# Mutating a minibinder against a bacterial STAS domain

The target is a bacterial STAS domain-containing protein, possibly just one domain of it. The binder is a 91-residue minibinder.

Target sequence: MLKVTEIVNEGNKVELKLEGRIVGSCVNYLQEVCLEFYEKDLDELLLDFSGVRYVEPDGVKMLKSLMEDKVRIKNCPIFIDELLKNHI

Starting binder: NKKKKKTYFVTFTLEVNADDVENYEIKAEVEDAEDLSEKEKERLIKRAYEDNKELFDRVKKRAIEEAKKKGKTLTYIMSAMVEEVEEEENN

Co-folded model of the target and the binder:
Amino acid sequence: MLKVTEIVNEGNKVELKLEGRIVGSCVNYLQEVCLEFYEKDLDELLLDFSGVRYVEPDGVKMLKSLMEDKVRIKNCPIFIDELLKNHI
Amino acid sequence: NKKKKKTYFVTFTLEVNADDVENYEIKAEVEDAEDLSEKEKERLIKRAYEDNKELFDRVKKRAIEEAKKKGKTLTYIMSAMVEEVEEEENN
Repeated sequence: MLKVTEIVNEGNKVELKLEGRIVGSCVNYLQEVCLEFYEKDLDELLLDFSGVRYVEPDGVKMLKSLMEDKVRIKNCPIFIDELLKNHI
Repeated sequence: NKKKKKTYFVTFTLEVNADDVENYEIKAEVEDAEDLSEKEKERLIKRAYEDNKELFDRVKKRAIEEAKKKGKTLTYIMSAMVEEVEEEENN
């Protein structure tokens, strides 16, 4: 289960807090949420990862694609950061 | 014979000094699973650790380095637990 909470919405800057696991259908859900904000012509969409417990491989791929555009991540736990880096 | 899948998360907790706690979760799927015995849970934890050893080693190294940058006394404890999640993702 993934919980998404809107923390900041200033029109051109949005911050969402994520809590739980980015797995299964939650991967598509999160992607859809992010893309809806892209339609608003944002400068930045900031995702607070402090509550993220796990990201499955499909979620990693989806997030990397979004991060090529306006999505940025903050407060990423070390474990999740290593999952996203795809090192070694 | 049809096989029943149950999803388990093996959660490893790394504590580097009392103030810096990191949780690690590994998704495990077990076929033909009934309720896991304590021996089966121990086996699942061991497998999850071995299969992800390089990732855990990198995370442990980073956690230790971050603690050193803060000037904290270096200690660490790793513990693990198994959480059953009755989800069927491949229906």

The target site comprises helical residues Ile78, Phe79, Asp81, Glu82, Leu83, Lys85 and Asn86, and loop residues Arg21, Val23, Arg53, Tyr54 and Glu56. All structures and binding outcomes here are computed, not measured. Each variant is built on and compared with the incumbent, the best design so far. Mutations always refer to the binder.

## 1. F9E

Phe9 lies in the binder's first strand. The starting design cannot be placed reliably on the target, so its contacts are unknown. After F9E, predicted affinity is lower. The placement stays uncertain, and no contact explains the loss.

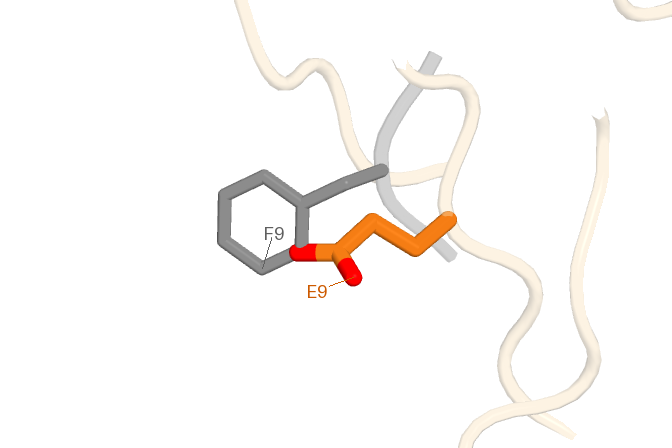
F9E, with the old binder overlaid on the new pose and no target residue near enough to draw; close-ups show old side chains gray, new ones orange and target residues blue. The close-ups each come from a single predicted structure, whose polar contacts are dashed; some don't hold up in repeat predictions, and the text doesn't count them.

## 2. E22D+R62K

Binder Glu22 is in a loop and Arg62 in the helix, neither with known partners. The prediction for E22D+R62K is reduced binding. Both mutations conserve charge, and with docking unresolved, neither can be singled out.

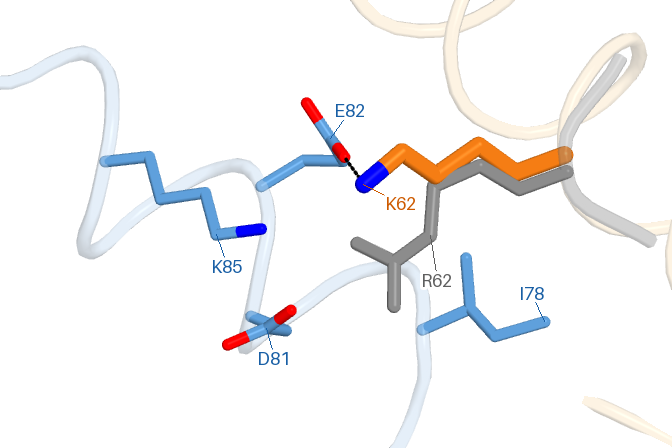
R62K with target Ile78, Asp81, Glu82 and Lys85.

## 3. V59L

Val59 is a helix residue with no established contacts. V59L should make binding weaker, according to the model. The pose remains unreliable, though the larger leucine may fit less well.

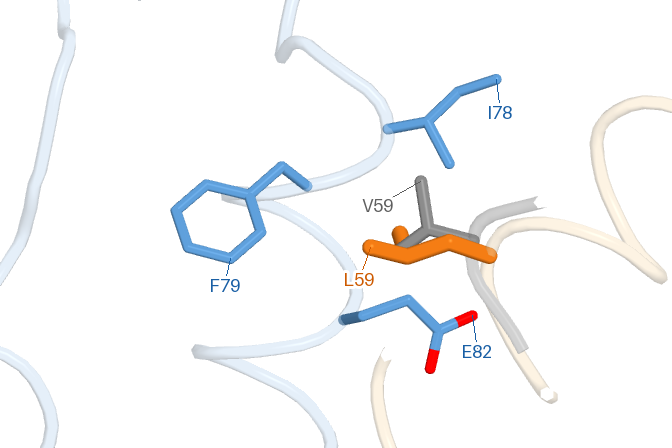
V59L with target Ile78, Phe79 and Glu82.

## 4. L55I

Leu55, a helical turn earlier, also lacks known partners. The computed consequence of L55I for complex formation is essentially no difference. No dependable pose appears. Isoleucine preserves size and hydrophobicity, which may suffice.

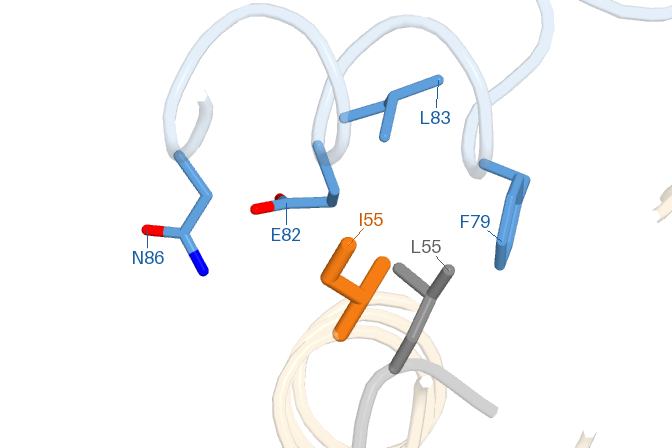
L55I with target Phe79, Glu82, Leu83 and Asn86.

## 5. L55A

The same leucine is now cut back to a methyl group. Compared with the incumbent, L55A is predicted to reduce affinity. Contacts are still undefined, but the contrast with isoleucine suggests that nonpolar bulk matters here.

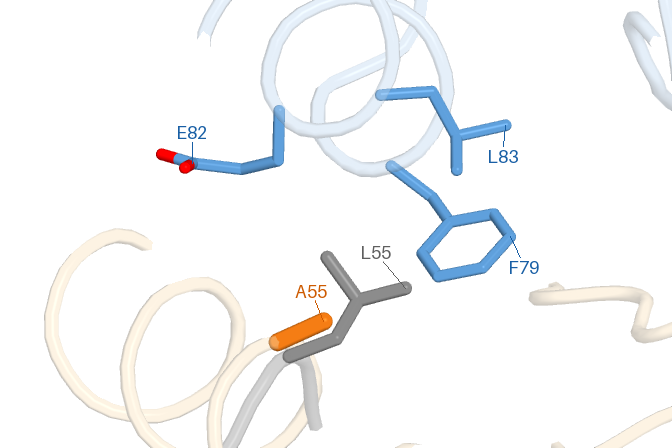
L55A with target Phe79, Glu82 and Leu83.

## 6. R62M

This mutation removes the charge of helical Arg62, whose partners are still unknown. R62M decreases modelled affinity. Without a trustworthy pose, the loss has no structural explanation.

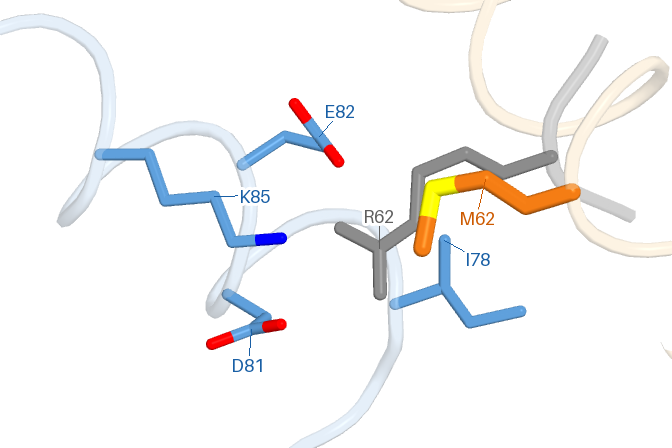
R62M with target Ile78, Asp81, Glu82 and Lys85.

## 7. L55K

Leu55, still without assigned contacts, now gives way to a positive charge. After L55K, expected affinity is lower. Docking remains uncertain, but the substitutions here together suggest a preference for a sizeable hydrophobic side chain.

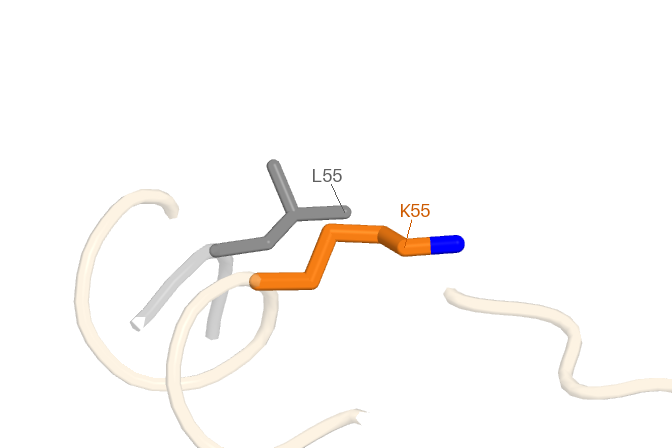
L55K, with the old binder overlaid on the new pose and no target residue near enough to draw.

## 8. E25K+E54K

These mutations reverse charges in the binder's second strand and helix, where no partners are established. The prediction is reduced binding. The pose is again doubtful. Added positive charge might disfavor approach to the target's arginines, but neither mutation is tested alone.

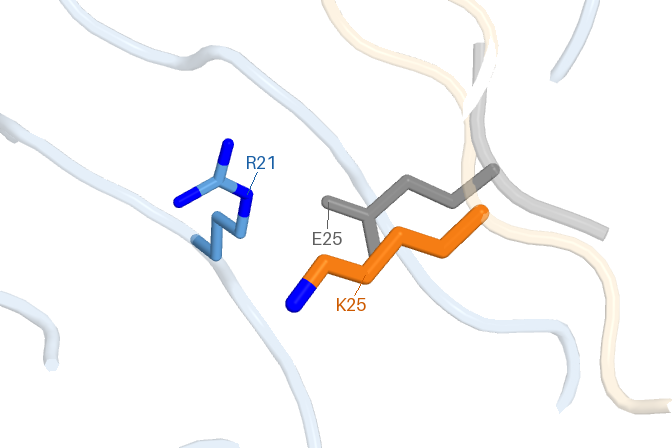
E25K with target Arg21, the old binder overlaid on the new pose.

## 9. I26L+V59R

Binder Ile26 in the second strand and Val59 in the helix have no assigned contacts. I26L+V59R is predicted to make binding weaker, and no reliable complex emerges. The result resembles V59L, hinting that position 59 dislikes larger side chains, although I26L could be responsible.

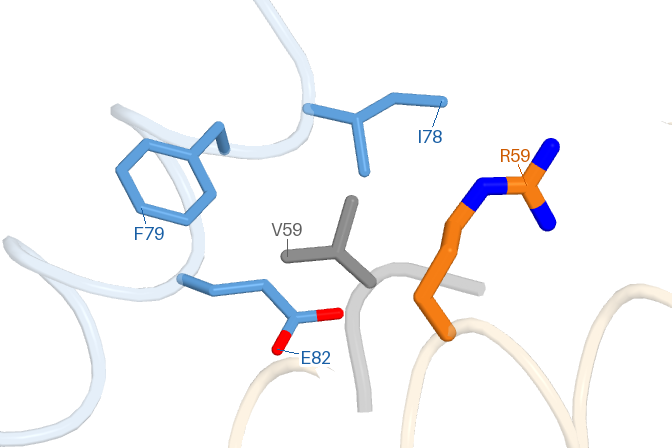
V59R with target Ile78, Phe79 and Glu82.

## 10. T11V

Thr11, in the first strand, has no known partner. The computed consequence of T11V is a gain in binding, and this variant becomes the incumbent.

The binder now docks in a defined pose, with Val11 grazing target Arg53. So slight a contact hardly explains the gain. Exchanging a hydroxyl for a methyl keeps the branched shape that suits strands and may stabilize the binder's sheet.

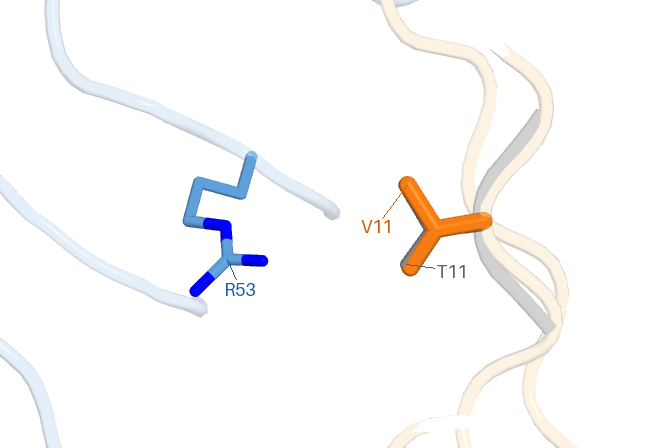
T11V with target Arg53.

## 11. I77E

Binder Ile77, in the third strand, makes no persistent contact with the target. I77E is predicted to preserve affinity. The glutamate finds no steady partner either, which probably explains the indifference. Isoleucine stays.

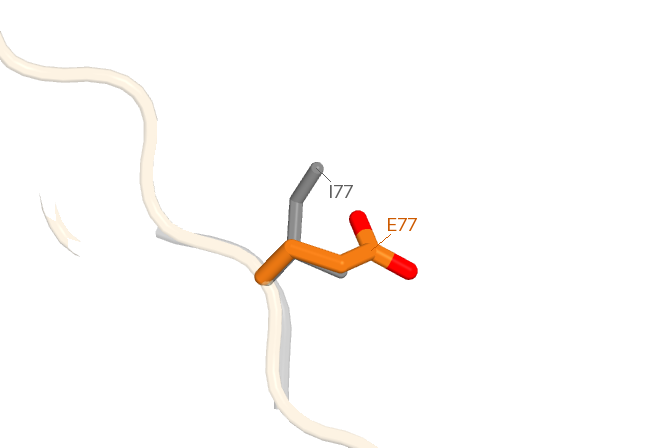
I77E, with no target residue near enough to draw.

## 12. E66M

Glu66 in the binder's helix rests against target Ile78. E66M leaves modelled affinity about the same and is not kept. Methionine meets the same isoleucine, suggesting that either side chain's carbons can supply this contact.

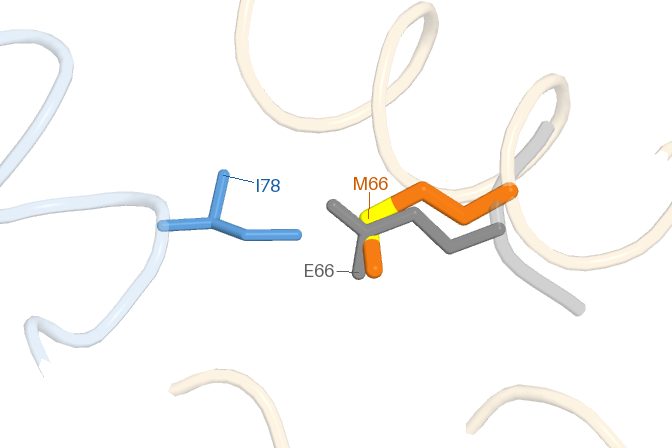
E66M with target Ile78.

## 13. V85E

Binder Val85, in the third strand, brushes target Arg21. After V85E, predicted affinity is much higher, and the mutation joins T11V in the incumbent.

Glu85 itself holds no lasting contact. Instead, the pose shifts. Binder Glu31 forms a salt bridge with target Arg21, while binder Phe56 and Arg58 settle against target Phe79 and Glu82, respectively. Binder Tyr24 leaves Phe79, and binder Glu25 loses both its salt bridge to Arg21 and its contact with target Arg53. The gain probably comes from this rearrangement, though the contacts do not reveal why the glutamate prompts it.

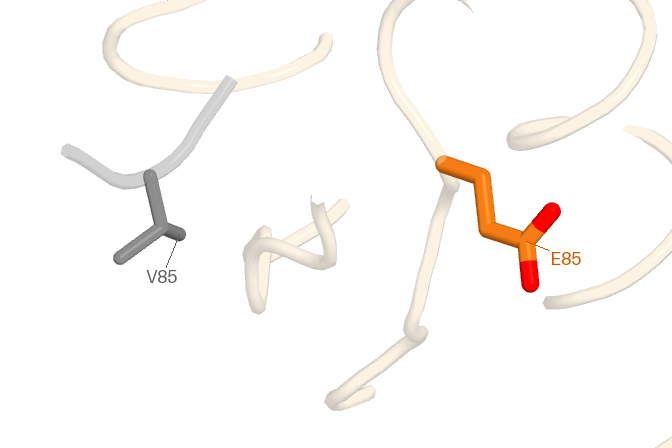
V85E, with the old binder overlaid on the new pose and no target residue near enough to draw.

## 14. K60I+I77E

Lys60 in the binder's helix has no steady target partner, while Ile77 now lightly contacts target Phe79. The prediction for K60I+I77E is enhanced binding, and both mutations are carried forward.

Ile60 makes no regular contact, but Glu77 forms a salt bridge with target Arg53. I77E was neutral earlier, so the shifted pose may have brought this partner within reach. The bridge is a plausible cause, but an indirect contribution from K60I cannot be excluded.

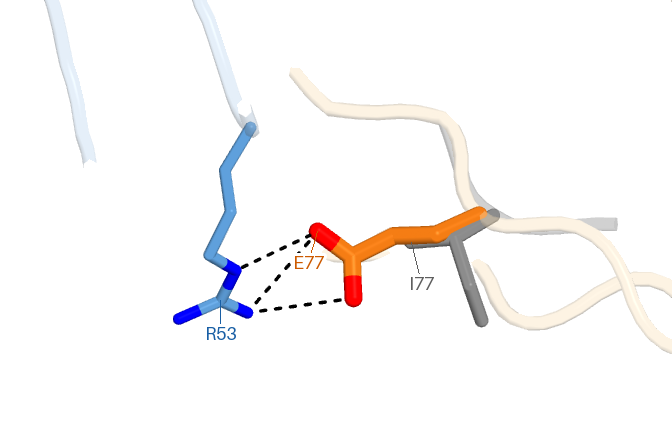
I77E with target Arg53.

## 15. A63D

Ala63 in the binder's helix just reaches target Ile78. Adding A63D should leave modelled binding about the same, so the incumbent stands.

Aspartate keeps that marginal contact. Binder Glu66 gains contact with Ile78 as binder Tyr76 loses it, and binder Leu55 withdraws from target Phe79 and Leu83. These changes may offset one another or matter little.

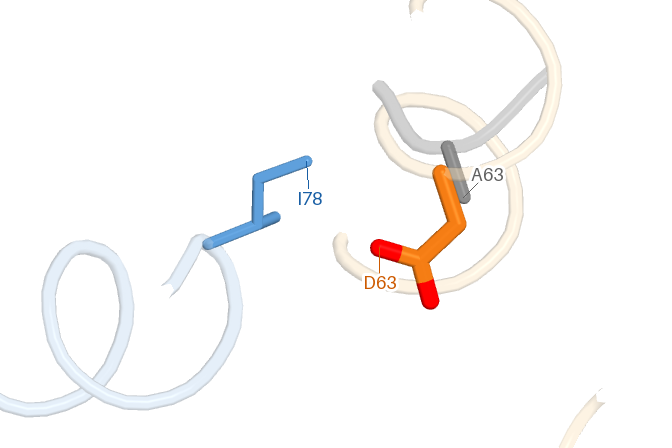
A63D with target Ile78.

## 16. R62Y

Binder Arg62 now lies against target Ile78 and Glu82 and forms salt bridges with Asp81 and Glu82, but sits near the like-charged Lys85. The computed consequence of R62Y is little difference, and arginine stays.

Tyrosine retains only the Ile78 contact. Relief from repulsion may balance the lost bridges. Methionine also removed the charge yet fared worse, although in an earlier binder without a defined pose, so this tolerance may depend on the ring or the background.

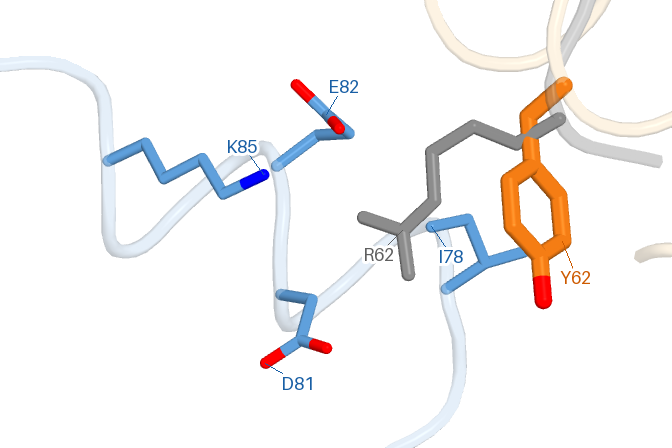
R62Y with target Ile78, Asp81, Glu82 and Lys85.

## 17. M78L

Met78 in the binder's third strand leans on target Phe79. Compared with the incumbent, M78L is predicted to preserve affinity, and it is not adopted. Leucine maintains the contact, and binder Val59 additionally reaches target Ile78. Either hydrophobic side chain appears to suit the aromatic ring.

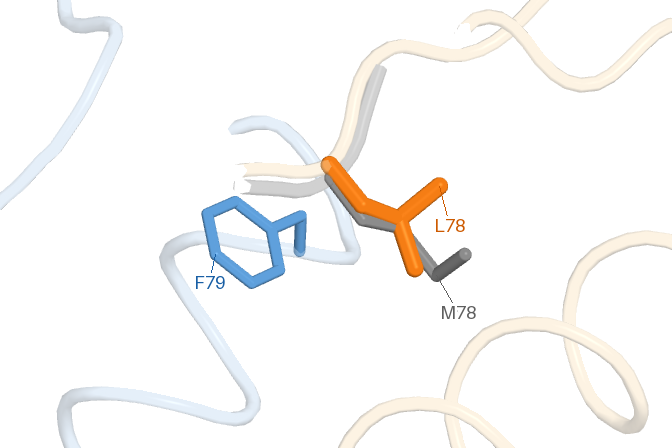
M78L with target Phe79.

## What the target wants from a binder

The best design carries T11V+K60I+I77E+V85E. It has a confidently modelled interface and is predicted to bind far better than the start.

Final binder: NKKKKKTYFVVFTLEVNADDVENYEIKAEVEDAEDLSEKEKERLIKRAYEDNKELFDRVIKRAIEEAKKKGKTLTYEMSAMVEEEEEEENN

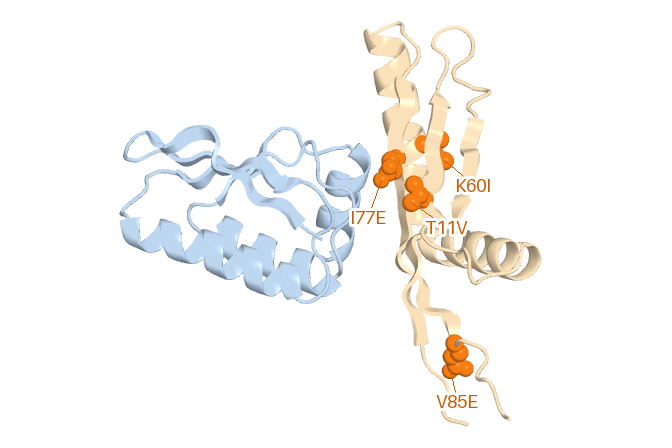
The final complex, with the target pale blue, the binder pale orange and side chains that differ from the start as orange spheres.

The predictions favor nonpolar cover for the target's helix. Binder Leu55, Phe56, Val59 and Met78 gather around target Phe79, with Leu55 also reaching Leu83, while binder Tyr76 covers target Ile78. Position 55 appears to need leucine or isoleucine, position 59 does best with valine among the residues tried, and position 78 accepts methionine or leucine.

Complementary charges flank this patch. Binder Arg58 pairs with target Glu82 and hydrogen-bonds to Asn86. Binder Arg62 pairs with target Asp81 and Glu82, although tyrosine serves about as well.

At the target's loops, the predictions favor acidic partners: binder Glu31 bridges to Arg21 and Arg53, and binder Glu77 to Arg53. Binder Phe9 lies against target Arg21 and Tyr54, binder Met81 meets Tyr54, and binder Ser79 hydrogen-bonds to the Arg53 backbone. Binder Val11 and Glu85 are also favored, apparently for indirect effects on the pose.

The changes to avoid are glutamate at position 9, alanine or lysine at 55, leucine at 59, methionine at 62, and the pairs E22D+R62K, E25K+E54K and I26L+V59R. All were predicted to weaken binding before a pose was established, so the final contacts offer only tentative explanations for them.